The target is a response regulator receiver domain-containing protein from Neorhizobium alkalisoli: MSREAWGTSMLHDKTILLVDDQALIVLELATTLEDAGADVVTFGNAPEALAWLQATTPSAAVLDYRVGADTSASIAKTLSERGVPVLFYSGMVDLAHLPDELLAHEWLNKPSSPEDLIARLQALTA

The starting binder is a 114-residue nanobody, numbered sequentially rather than by an antibody scheme: QVQLVESGGGLVQVGGSLRLSCVVSGSDGKLKLIGWYRQAPGKRREMVADINIDGRKIYAGSVKGRFTISRDNAKKTSYLQMNNVKPEDTGVYYCRLLQGYQYWGQGTQVTVSS

Predicted structure:
């Protein structure tokens, strides 16, 4: 059994909320997370994710910072209030201009390896 | 121009301890997101530990309970305390800073020997 099979079970029983408006990135990330054992719920905009959150709480979230014309800041705030960890997975973002409460979350620049993404989510949900 | 300089690497015996430091220069304000990665020969660079602006820490499963990350905002320095080291901890340890952009240090070699 390879080490990759070990990695694919790292997120077993976890539900991951994925919010990103770029369809190819969503497909790649969802596939990566599902291969690691997660149940993945995806949205391409903040309003739909927030509506879903009214009835459901995920184990963790992977959020692009800019989602269409909005940001995912309100999603991150909602999840933080519930104690749910957030990983921002974003392109070039100027962290110097963001509120400190957003800097309390984990951040990973696009692109990053699937292994780094999974390791961070495992650490956050353990 | 942001620079990250790691230090504290070297030879350490199995079960021993070592403290790595990463000094950041050229950045504005307090450090945002800083962490440690490592790369063993023939392997991909992997996350070891990360500490956010609030001081919340995360660790790779392989080091949790043995390594401790910390930061000193006044000195713009992150530390990685490595305890009970194992042969698989051998590698080059890199500091990573996410501060609007991603910055990497040059790395410091850690070699665990019996």

The site on the target combines a hydrophobic patch (Met92, Leu95, Leu103, Ala104 and Trp107), an acidic Glu106, and a helix carrying Asp116, Arg120 and Ala123. All structures here are computer models, and every effect on binding is predicted from them rather than measured.

Round 1 mutates the binder's Asn52 to Tyr in CDR2. The asparagine rests against target Ala104 and hydrogen bonds to its backbone. Calculations indicate that the mutation strongly disfavors complex formation. No reliable binding arrangement emerges, probably because a bulky ring cannot reproduce the short amide's close approach to the backbone.

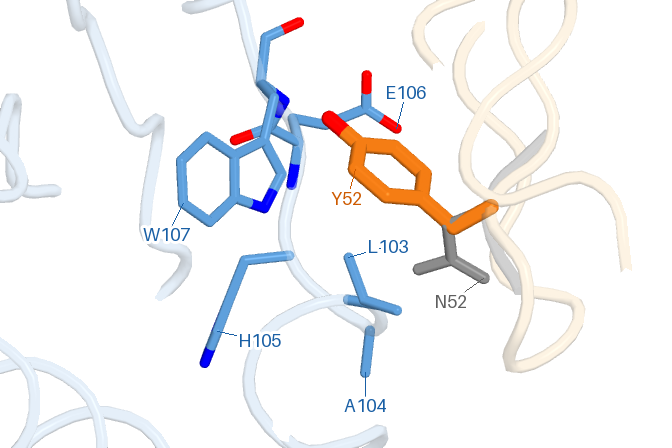
Asn52 to Tyr is overlaid on the earlier pose near target Ala104 and Glu106, with the old side chain gray, the new one orange and target residues blue. Dashes in these pictures mark polar contacts in a single prediction; the discussion ignores those that don't recur across predictions.

Round 2 changes Leu98 to Met in CDR3, where the leucine touches target Leu95 and Trp107. Following this mutation, the target is expected to be bound about as well as before. Methionine keeps both contacts and reaches target Asn109, apparently an even trade between similar hydrophobic side chains. The starting design stays.

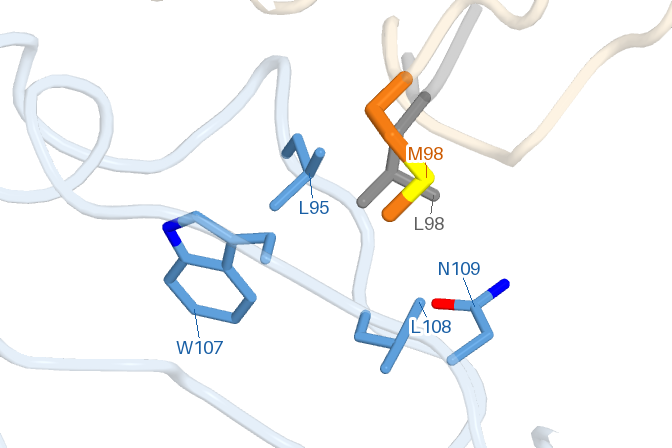
Leu98 to Met is shown with target Leu95, Trp107 and Asn109.

Round 3 tries Asp54 to Leu, at a CDR2 position lying against target Ala104. Versus the starting design, this variant is predicted to bind better. Leucine touches the same alanine, so the contacts alone don't explain the gain, though removing a negative charge near target Asp100 may help. Leu54 is carried forward.

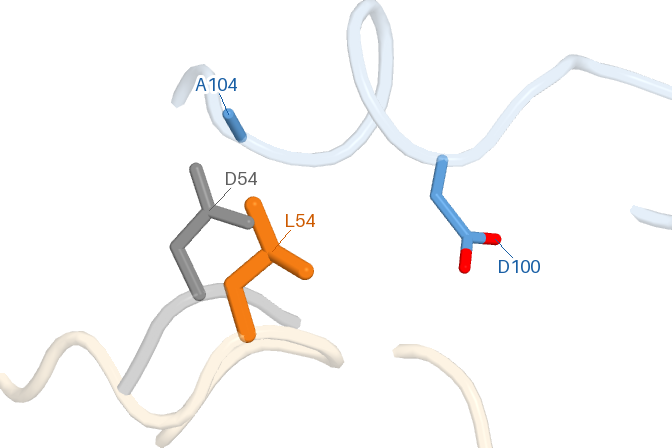
Asp54 to Leu is shown with target Asp100 and Ala104.

Round 4 mutates Leu98 to Phe. In the best design so far, this leucine contacts target Met92 and Leu95. The calculations say the mutation disfavors the complex. The ring gains target Trp107, Leu108 and Asn109 but leaves Met92, so touching more residues need not mean a better fit. Leu98 is retained.

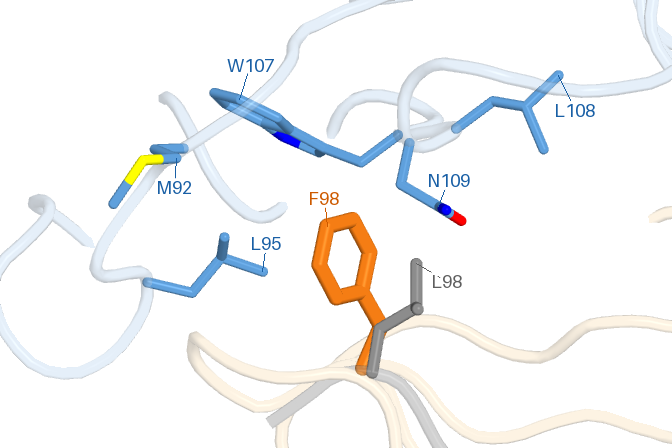
Leu98 to Phe appears beside target Met92, Leu95, Trp107 and Asn109.

Round 5 combines Asp50 to Gly in CDR2 with Arg96 to Leu, Gly100 to Ala and Tyr101 to Lys in CDR3. Asp50 forms a salt bridge with target Arg120, Arg96 sits near that same positive charge, and the other two graze target Met92. After these mutations, the target is expected to be bound far worse than by the best design so far. The model finds no convincing complex. Losing the salt bridge is a plausible cause, but the four effects can't be separated here.

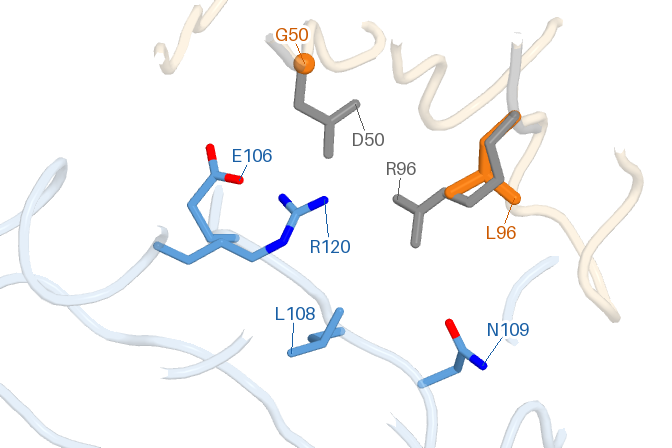
Arg96 to Leu and Asp50 to Gly are overlaid on the earlier pose near target Glu106 and Arg120.

Round 6 spans all three CDRs with Lys32 to Tyr, Arg56 to Gly, Ile58 to Leu and Leu98 to Phe. Lys32 touches target Leu95 and Leu103, hydrogen bonding to the former's backbone, and Arg56 brushes target Ala104. Ile58 meets target Glu106, Arg120 and Ala123, while Leu98 meets target Met92 and Leu95. Versus the best design so far, the combination binds better in the model, and all four mutations are kept.

Tyr32 lies on the same two leucines, Gly56 has no lasting contact, Leu58 trades target Arg120 for Leu124, and Phe98 meets target Leu95, Trp107 and Asn109. More hydrophobic packing may be the reason, but no single mutation can take the credit, especially as Phe98 alone is unfavorable in round 4.

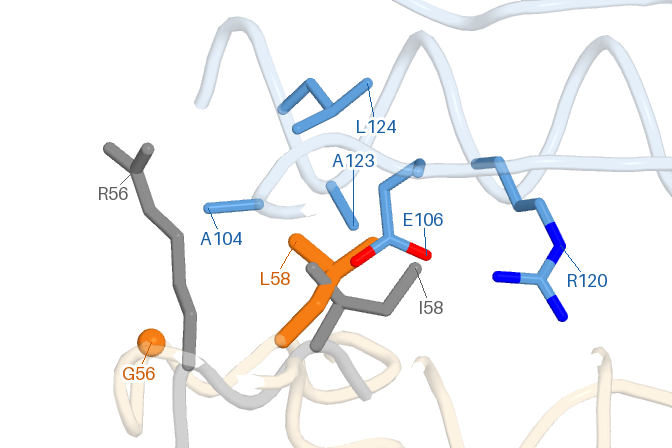
Ile58 to Leu and Arg56 to Gly are shown with target Ala104, Glu106, Ala123 and Leu124.

Round 7 makes Tyr32 to His and Leu33 to Tyr in CDR1, plus Leu54 to Phe and Tyr59 to Asp in CDR2. Tyr32 covers the target's leucine pair, Leu33 touches target Glu106 and Trp107, Leu54 touches target Asp100 and Ala104, and Tyr59 skims target Ala123. Calculations indicate that this set strongly disfavors association. The binder has no dependable placement, perhaps because larger rings crowd positions 33 and 54.

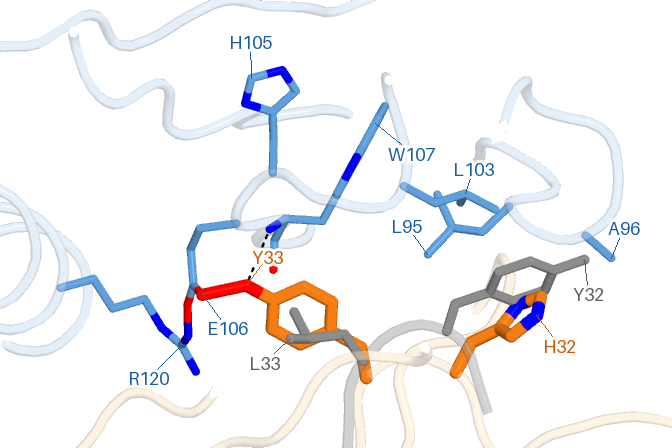
Leu33 to Tyr and Tyr32 to His appear with target Leu95, Leu103, Glu106 and Trp107.

Round 8 brings Tyr32 to Gly, Leu33 to Phe, Asn52 to Arg and Gln102 to Arg. The first two sit on the hydrophobic patch, Asn52 bonds to the backbone of target Ala104, and Gln102 in CDR3 bonds through its own backbone to target Asn109. With these mutations, the target is predicted to be bound much more weakly. No trustworthy complex results. Stripping away a ring and disturbing the Asn52 hydrogen bond could both contribute.

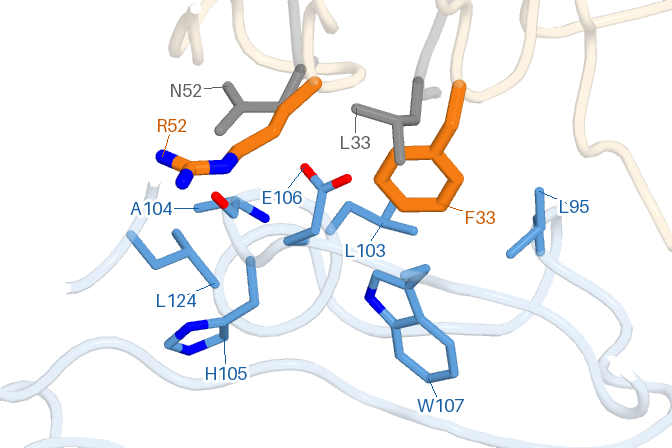
Asn52 to Arg and Leu33 to Phe are shown with target Ala104, Glu106 and Trp107.

Round 9 combines Tyr32 to Ile, Ile53 to Glu, Leu54 to Arg and Tyr59 to His. Ile53 and Leu54 both contact target Asp100 and Ala104, Ile53 shares target Leu103 with Tyr32, and Tyr59 is peripheral. Versus the best design so far, predicted binding is far worse. The model cannot place this variant with confidence. Two new charges at packing positions may be costly, particularly a glutamate beside the target's aspartate.

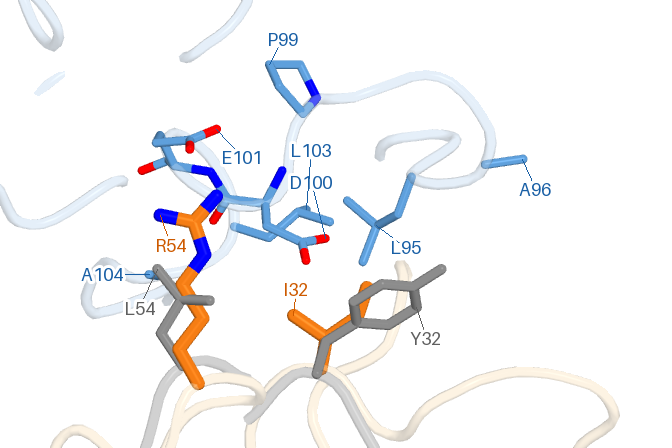
Leu54 to Arg and Tyr32 to Ile are overlaid on the earlier pose near target Leu95, Asp100 and Leu103.

Round 10 tries Tyr32 to Phe, Asn52 to Thr, Ile53 to Leu and Arg96 to Leu. Tyr32 and Ile53 meet target Leu103, while Asn52 and Arg96 hydrogen bond to the target backbone at Ala104 and Trp107, respectively. By calculation, these mutations heavily disfavor complex formation. Phe32 keeps the leucine contacts, but both hydrogen bonds vanish and Leu53 hardly reaches the target. The lost bonds are likely culprits, although neither is tested alone here.

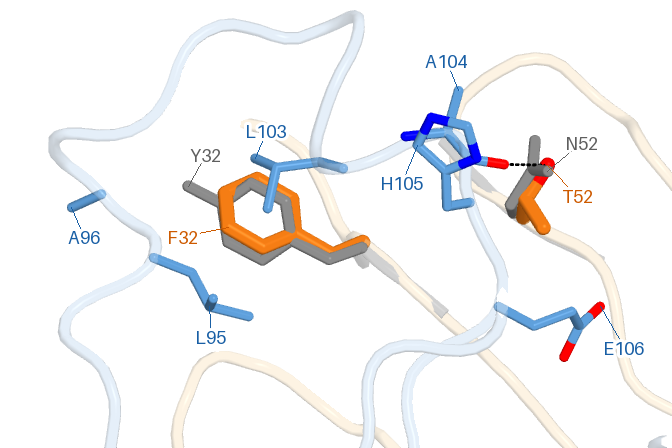
Tyr32 to Phe and Asn52 to Thr appear with target Leu95, Leu103 and Ala104.

Round 11 changes Phe98 to Trp, where the phenylalanine contacts target Leu95, Trp107 and Asn109. Following this mutation, the target is expected to be bound better than by the best design so far. Tryptophan meets target Val93, Leu95, Leu103 and Trp107, suggesting that its broader ring covers the hydrophobic patch more fully. Trp98 is carried forward.

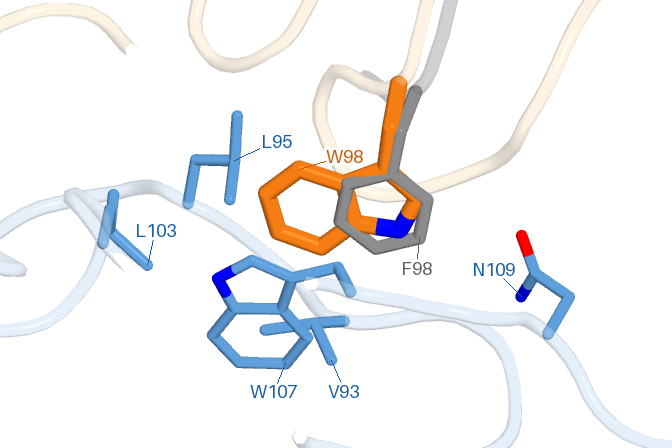
Phe98 to Trp is shown with target Val93, Leu95, Leu103 and Trp107.

Round 12 mutates Leu54 to Arg by itself. The leucine now rests on target Glu101 and Ala104. Compared with the best design so far, the variant is predicted to bind far worse, and it has no credible docked structure. Nearby target acids might seem to invite arginine, but compact nonpolar packing appears to matter more at this spot.

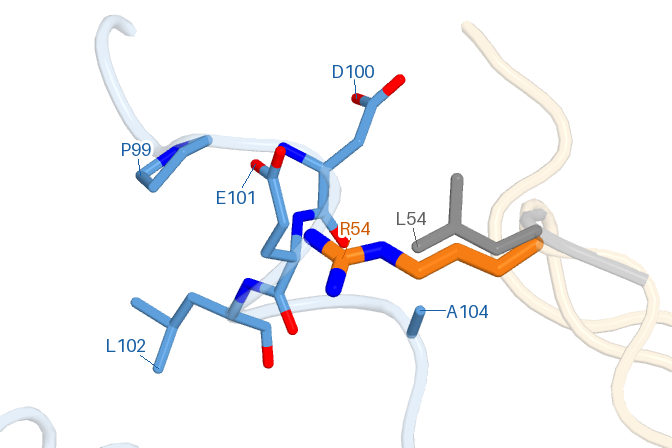
Leu54 to Arg is overlaid on the earlier pose near target Asp100, Glu101 and Ala104.

Round 13 makes Asp50 to Gln. The aspartate pairs with target Arg120 but also lies near the like-charged target Glu106. Calculations indicate that the mutation strongly disfavors the complex, leaving no well-defined binding mode. The salt bridge is probably worth more than any relief from repulsion, which also fits round 5.

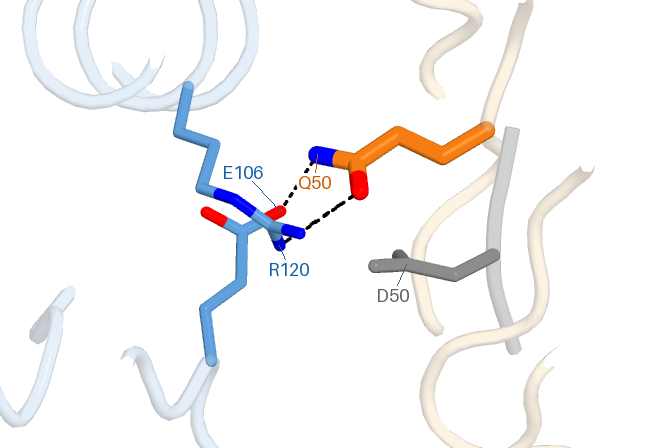
Asp50 to Gln appears with target Glu106 and Arg120.

Round 14 tests Tyr32 to His alone, at the contact with target Leu95 and Leu103. After the mutation, the target is expected to be bound about equally well. Histidine keeps both contacts, so a smaller ring seems sufficient, and the loss in round 7 likely involves the other mutations. Tyr32 stays.

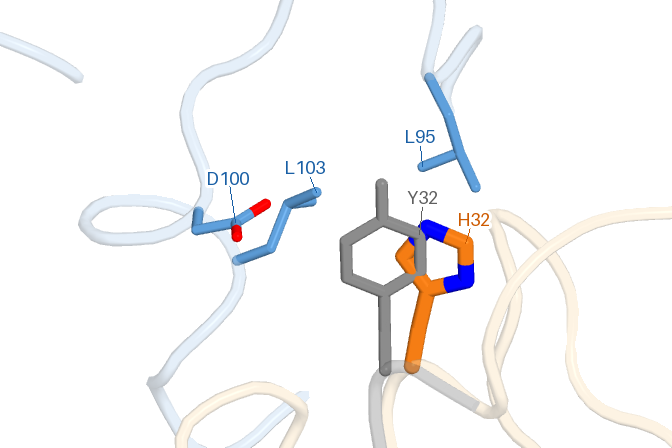
Tyr32 to His is shown with target Leu95, Asp100 and Leu103.

Round 15 changes Trp98 to His, amid target Val93, Leu95, Leu103 and Trp107. Versus the best design so far, modelled binding is far worse. Histidine gains a hydrogen bond to target Asn109 but keeps only Trp107 of those four partners. One polar bond apparently cannot replace that much hydrophobic contact.

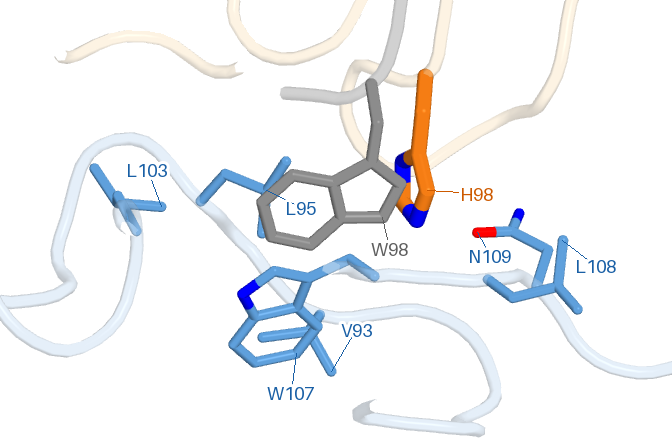
Trp98 to His appears with target Val93, Leu95, Trp107 and Asn109.

Round 16 mutates Leu33 to Glu, where the leucine lies against target Glu106 and Trp107. The calculations show complex formation to be strongly disfavored. Glutamate gains a salt bridge to target Arg120 and a hydrogen bond to the Trp107 backbone, yet it sits near the negative Glu106, and binder Tyr32 loses both leucine contacts. Burying a charge and unsettling the neighboring packing probably outweigh the new bonds.

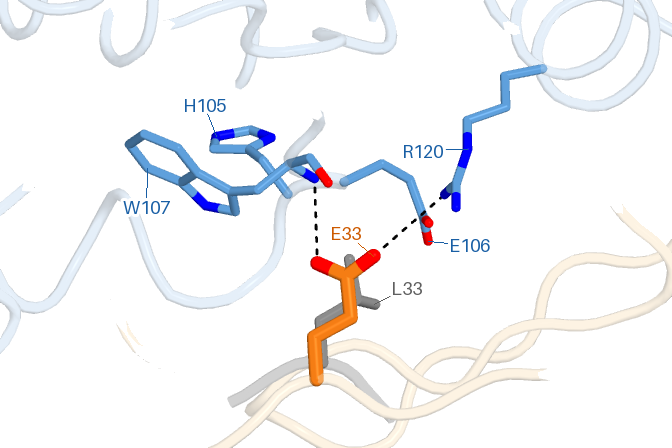
Leu33 to Glu is shown with target Glu106, Trp107 and Arg120.

Round 17 tries Leu58 to Tyr, replacing a side chain that touches target Glu106, Ala123 and Leu124. Following this mutation, the target is predicted to be bound far less well. Tyrosine loses Ala123, and elsewhere the links from binder Tyr37 to target Asp116 and from binder Lys30 to target Asp100 lose their hydrogen bond and salt bridge, respectively. The larger ring may be shifting the whole interface.

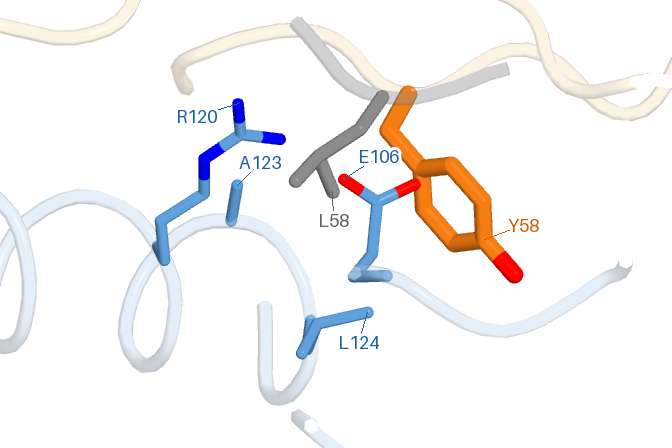
Leu58 to Tyr appears with target Glu106, Ala123 and Leu124.

The best design overall comes from round 11 and carries Lys32 to Tyr, Asp54 to Leu, Arg56 to Gly, Ile58 to Leu and Leu98 to Trp. It is predicted to bind far better than the start, with a confidently modelled interface.

Its sequence is: QVQLVESGGGLVQVGGSLRLSCVVSGSDGKLYLIGWYRQAPGKRREMVADINILGGKLYAGSVKGRFTISRDNAKKTSYLQMNNVKPEDTGVYYCRLWQGYQYWGQGTQVTVSS

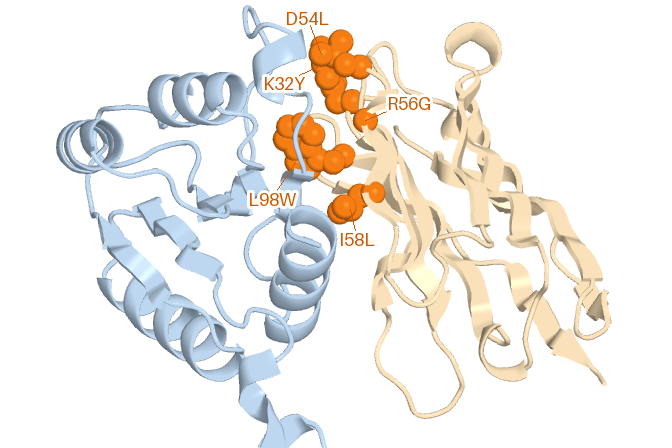
The whole final complex has the target in pale blue and the binder in pale orange, with side chains that differ from the start as orange spheres.

For this target, the predictions favor broad hydrophobic coverage of its Val93, Leu95, Leu103 and Trp107, supplied by tryptophan at binder position 98, a ring such as tyrosine or histidine at 32, and leucine at 33. Leucine also suits binder position 54, beside target Ala104, and position 58, against target Ala123 and Leu124.

They also favor keeping the binder's polar anchors, most clearly Asp50 for target Arg120 and Asn52 for the backbone of target Ala104. The final model has further bonds from binder Lys30, Tyr37, Arg96, Gly100 and Gln102, though none of these is mutated on its own. The changes to avoid, going by the predictions, are a charge of either sign at 54, an acid at 33, bulky replacements at 52 or 58, loss of the acid at 50, and a small polar ring at 98, even when the swap offers a new hydrogen bond or salt bridge.